Designing a minibinder against an acidic site on a secreted protein

The target is a secreted protein, or possibly one domain of it, with the sequence: MSDVRHVLVLPDRDAAEEAAEALGERFGVDEEPRLVRDALAGEDDAEDAQWLVVLRDEAAVLDPRELDEFAGEWDGWREEP

The starting design is a helical minibinder of 68 residues: SWRKTLAIYRRYLAVQEERLRRGEDRAEIREDLKVLYRDLFRLARQNPDFRHSEDYREFRRAIKRARA

The site on the target is mostly loops. Val9 and Leu10 lie in a strand, and together with Pro11 and Trp77 they offer nonpolar surface, as does Leu40. Around them are Gln50 and many acidic residues, including Asp12, Glu43, Glu47, Asp48, Asp75, Glu79 and Glu80. The binder meets this surface with helices 2, 3 and 4. All structures and binding effects here are model predictions, and experiments might show otherwise. Each variant is made from the current lead, the best design so far, and compared with it.

The first edit is K64A, in helix 4, where the binder's Lys64 packs against the target's Glu43. It is predicted to be beneficial, and the variant becomes the current lead. Ala64 still touches Glu43, while elsewhere the binder's Lys34 gains a salt bridge to Glu47 and its Tyr37 a hydrogen bond to the Gln50 backbone. The lysine had no salt bridge to lose, and a small, helix-favoring alanine may let the binder settle more closely.

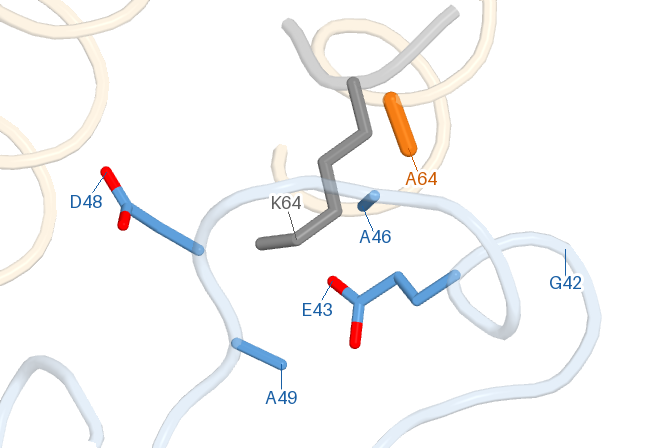
K64A near the target's Gly42, Glu43 and Asp48, with the old side chain in gray, the new one in orange and target residues in blue. The close-ups each come from a single predicted structure, whose polar contacts are dashed; some don't hold up in repeat predictions, and the text doesn't count them.

Y37F removes the hydroxyl from the binder's Tyr37 in helix 2, which hydrogen bonds to the target backbone at Pro11 and Gln50. The edit is predicted to be strongly deleterious. No reliable bound arrangement emerges, which suggests that this lead depends on those hydrogen bonds to hold its position.

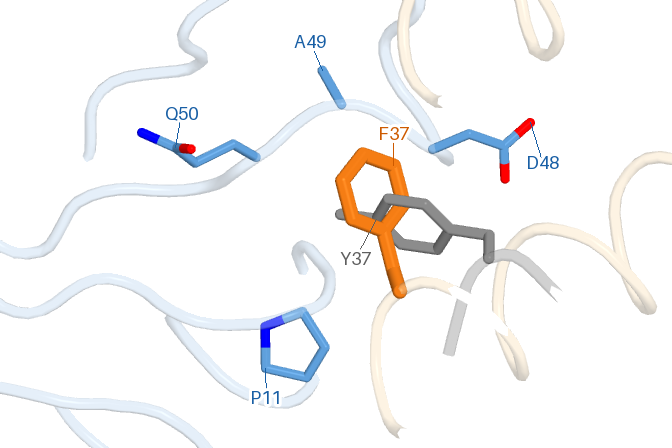
Y37F beside the target's Pro11, Asp48, Ala49 and Gln50.

In helix 3, the binder's Arg51 rests against the target's Trp77, and R51E reverses its charge. This is predicted to be highly deleterious, and the binder cannot be placed with confidence. Arginine can interact favorably with an aromatic ring, whereas glutamate probably forfeits that attraction and is repelled by the nearby Glu79.

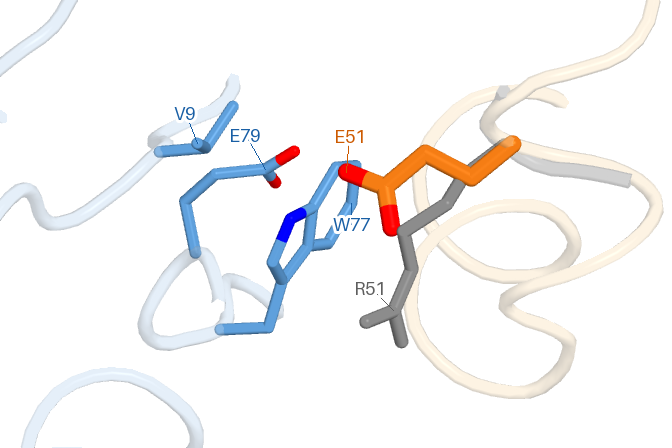
R51E laid onto the earlier pose, with the target's Val9, Trp77 and Glu79.

The next variant combines F41H and A44L in helix 2. The binder's Phe41 nestles among the target's Val9, Leu10, Pro11, Gln50, Asp75, Gly76 and Trp77, and its Ala44 touches Trp77. The pair is predicted to be strongly deleterious. The binder docks differently: His41 keeps Val9, Leu10 and Pro11 and hydrogen bonds to Gln50 and the Asp75 backbone, while Leu44 only grazes Asp75. Neither reaches Trp77. A more polar ring or added bulk could be responsible, but this variant cannot separate them.

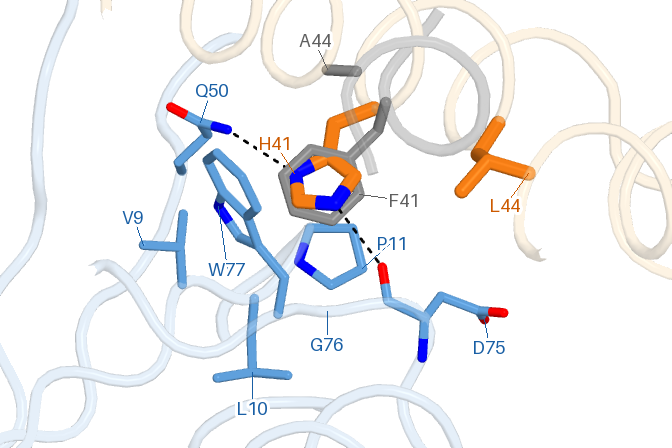
F41H and A44L with the target's Val9, Leu10, Pro11, Gln50, Asp75 and Trp77.

R51Y puts an aromatic ring in place of the binder arginine that lies on the target's Trp77. It is predicted to be deleterious by a large margin. Tyr51 does pack on Trp77 and adds a hydrogen bond to Gln50, but the binder's Ala44 loses Trp77 and its His52 loses a hydrogen bond to Glu79. Touching the tryptophan seems insufficient without arginine's charge or shape.

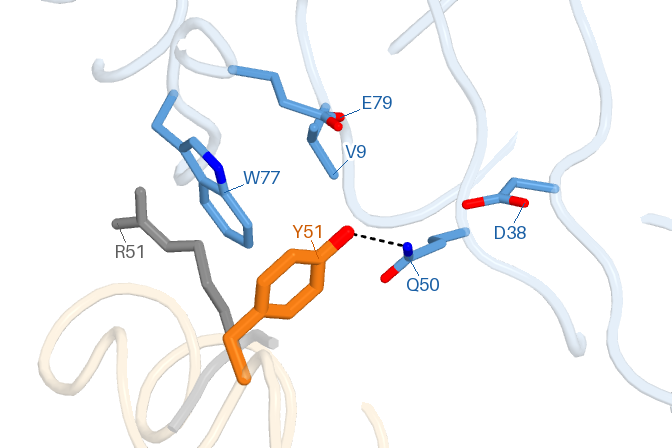
R51Y among the target's Val9, Gln50, Trp77 and Glu79.

Near the end of helix 4, the binder's Arg67 forms a salt bridge with the target's Asp48. Replacing it through R67Y is predicted to be severely deleterious, leaving no dependable model of the complex. Tyrosine cannot supply the charge pair, which may secure this end of the helix.

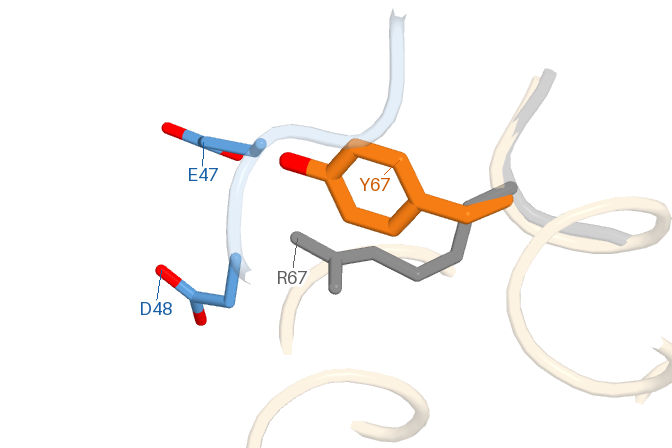
R67Y laid onto the earlier pose, beside the target's Glu47 and Asp48.

K34S shortens the binder's Lys34 in helix 2, the salt bridge partner of the target's Glu47. The edit is predicted to be neutral, and the lead keeps its lysine. Ser34 hydrogen bonds to the target's Asp48 instead, so one polar contact apparently stands in for another.

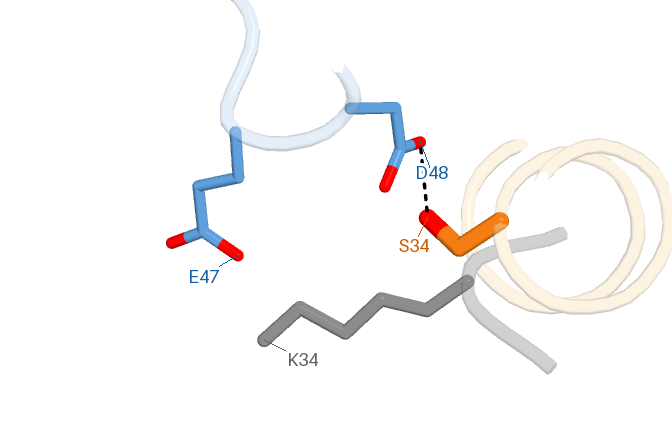
K34S with the target's Glu47 and Asp48.

Y37L and R61K are made together. The binder's Tyr37 bonds to the target backbone at Pro11 and Gln50, and its Arg61, in helix 4, packs on Leu40. This variant is predicted to be strongly deleterious, and its placement is uncertain. Leucine lacks both the ring and the hydroxyl, whereas lysine keeps arginine's charge, so Y37L is the likelier cause, although neither edit is tested alone.

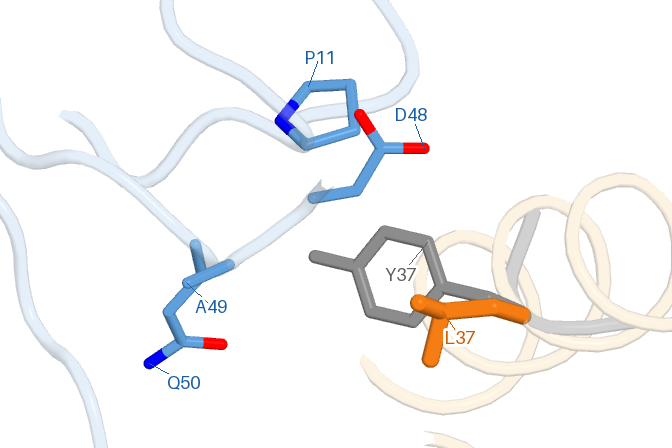
Y37L laid onto the earlier pose, with the target's Pro11, Asp48, Ala49 and Gln50.

F41L substitutes a smaller hydrophobic side chain for the binder's Phe41, between the target's Val9, Leu10 and Pro11 on one hand and Gly76 and Trp77 on the other. It is predicted to be highly deleterious, with no convincing binding mode. Hydrophobicity alone appears inadequate, perhaps because the broad phenyl ring is needed to span this pocket.

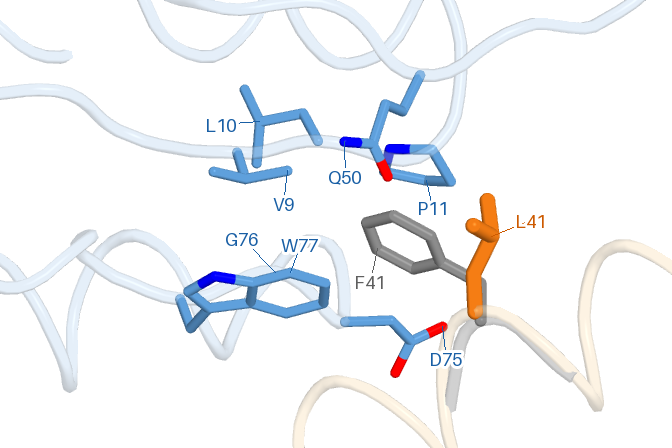
F41L laid onto the earlier pose, among the target's Val9, Leu10, Pro11, Gly76 and Trp77.

With R51S, a small polar residue replaces the binder's Arg51 against the target's Trp77. The change is predicted to be strongly deleterious. Ser51 makes no lasting contact and the binder shifts, breaking the salt bridges from its Lys34 to Glu47 and its Arg42 to Asp75, along with Tyr37's bond to the Gln50 backbone. Since acidic, aromatic and small replacements all fare poorly, position 51 probably needs both reach and positive charge.

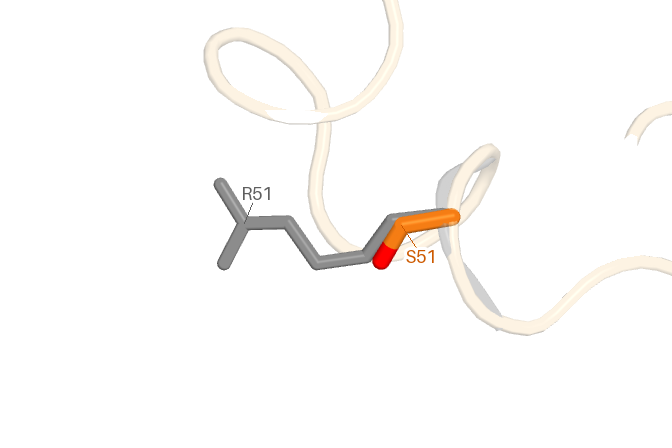
R51S with the old binder laid onto the new pose, and no target residue close enough to draw.

Another variant pairs F41M, in the pocket beside the target's Pro11 and Trp77, with R60Y in helix 4. The binder's Arg60 hydrogen bonds to the target's Gln50 and Asp38 backbone, packs on Leu40 and Gln50, and forms a salt bridge with Glu43. Together the edits are predicted to be severely deleterious, and no trustworthy complex results. Methionine lacks the flat ring and tyrosine is unlikely to reproduce arginine's polar network, so either could account for the loss.

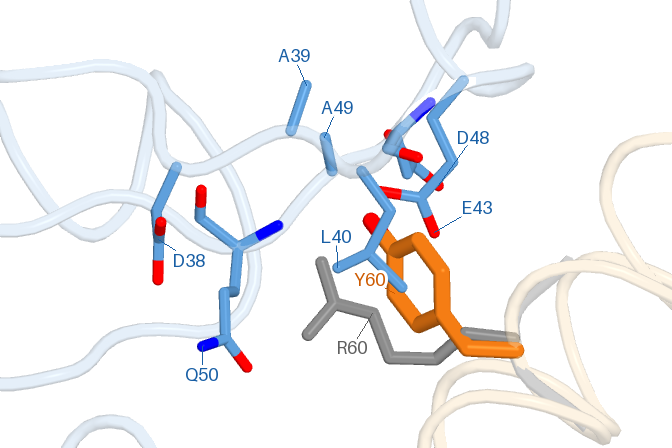
R60Y laid onto the earlier pose, with the target's Asp38, Leu40, Glu43 and Gln50.

H52Y enlarges the binder's His52 in helix 3, which packs on and hydrogen bonds to the target's Glu79. This edit is predicted to be neutral and is not carried forward. Tyr52 still packs on Glu79 and bonds to the Glu80 backbone, while the binder's Tyr37 loses its bond to the Gln50 backbone. The gains and losses seem to cancel.

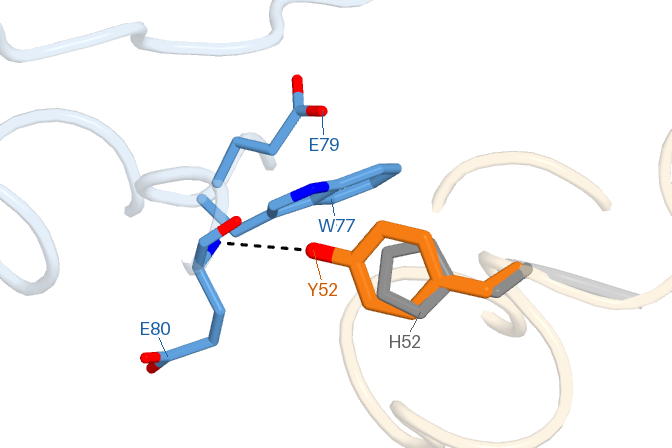
H52Y near the target's Trp77, Glu79 and Glu80.

A44I introduces a branched side chain where the binder's Ala44 touches the target's Trp77. It is predicted to be strongly deleterious, and the bound position becomes doubtful. There is probably little room beside the tryptophan, a reading that also fits the variant containing Leu44.

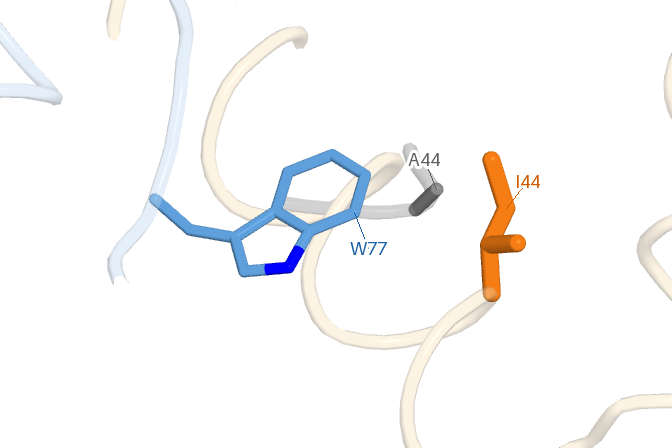
A44I beside the target's Trp77.

The next variant carries R45A in helix 2 and P48R in helix 3. The binder's Arg45 packs on the target's Asp75, Gly76 and Trp77 and hydrogen bonds to the Gly76 backbone, while its Pro48 has no persistent contact. The combination is predicted to be beneficial and becomes the current lead, retaining K64A. Ala45 keeps only the Trp77 contact, and Arg48 forms a salt bridge with the target's Glu80. The new charge pair, reduced crowding near Trp77 or the removal of proline could each contribute, so neither edit can be credited alone.

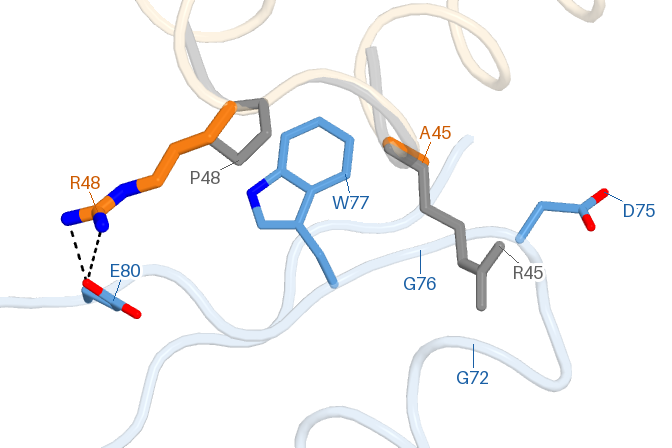
R45A and P48R with the target's Asp75, Gly76, Trp77 and Glu80.

R42D reverses the charge of the binder's Arg42 in helix 2, which packs on the target's Asp75 and forms a salt bridge with it. The edit is predicted to be deleterious. Asp42 finds no stable partner, and other binder residues lose contacts: Tyr37 its packing on Pro11, Arg38 its salt bridge to Asp12, and Phe41 its packing on Asp75. Repulsion between the two aspartates plausibly loosens this stretch of helix.

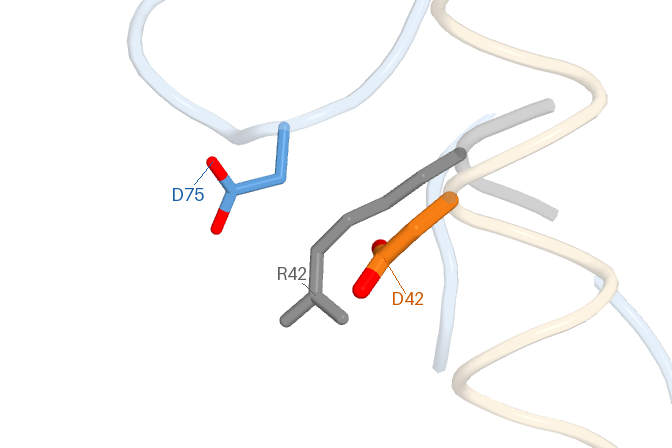
R42D beside the target's Asp75.

Y37F is now made in the lead containing Ala45 and Arg48, where the binder's Tyr37 packs on the target's Pro11 and bonds to the backbone of Pro11 and Gln50. Here it is predicted to be neutral, and the lead keeps tyrosine. Phe37 packs on the target's Asp48 and Ala49, the binder's Lys34 gains packing on Glu47, and Phe41 loses touch with Asp75. The contacts do not fully explain the contrast with the earlier Y37F variant, but this lead may be anchored well enough elsewhere to spare the hydroxyl. An edit's effect can depend on the sequence that receives it.

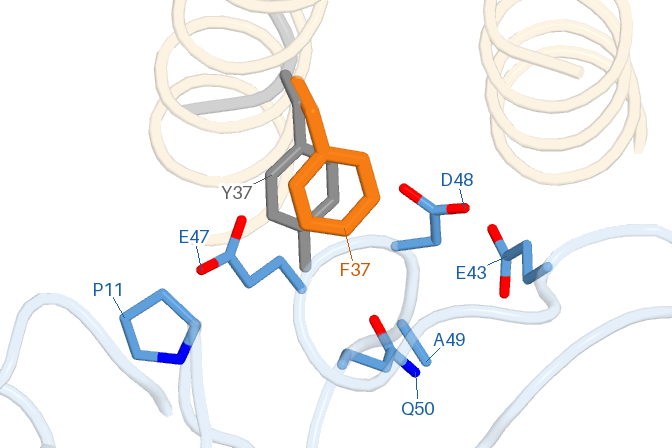
Y37F with the target's Pro11, Glu47, Asp48, Ala49 and Gln50.

The best design overall carries K64A, R45A and P48R. It is predicted to bind far better than the starting design, and its interface is modelled with confidence. Its sequence is: SWRKTLAIYRRYLAVQEERLRRGEDRAEIREDLKVLYRDLFRLAAQNRDFRHSEDYREFRRAIARARA

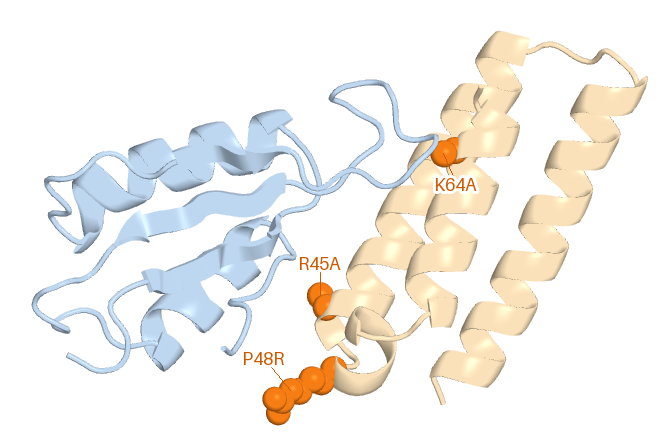
The final complex, with the target in pale blue, the binder in pale orange and the side chains that differ from the start as orange spheres.

For this target, the predictions favor a binder with a close-fitting nonpolar center and positive charges around it. At the center, they favor Phe41 in the pocket by the target's Val9, Leu10, Pro11 and Trp77, with a small Ala44 and a long, cationic Arg51 against Trp77. Tyrosine is the safer residue at binder position 37, where it bonds to the target backbone, although phenylalanine is tolerated once Ala45 and Arg48 are present.

Around this center, the favored design pairs its Arg38 with the target's Asp12 and Asp75, Arg42 with Asp75, Arg48 with Glu80, and Arg60 with Glu43 and Gln50, though among these arginines only Arg42 is tested alone. It also keeps Arg67, whose replacement by tyrosine is costly in the earlier lead. Alanine suits position 64, and position 45 alongside Arg48, while positions 34 and 52 accept the other polar residues tried. The predictions argue against acidic side chains at 42 or 51, extra bulk at 44, and giving up the phenyl ring at 41 or the arginine at 51.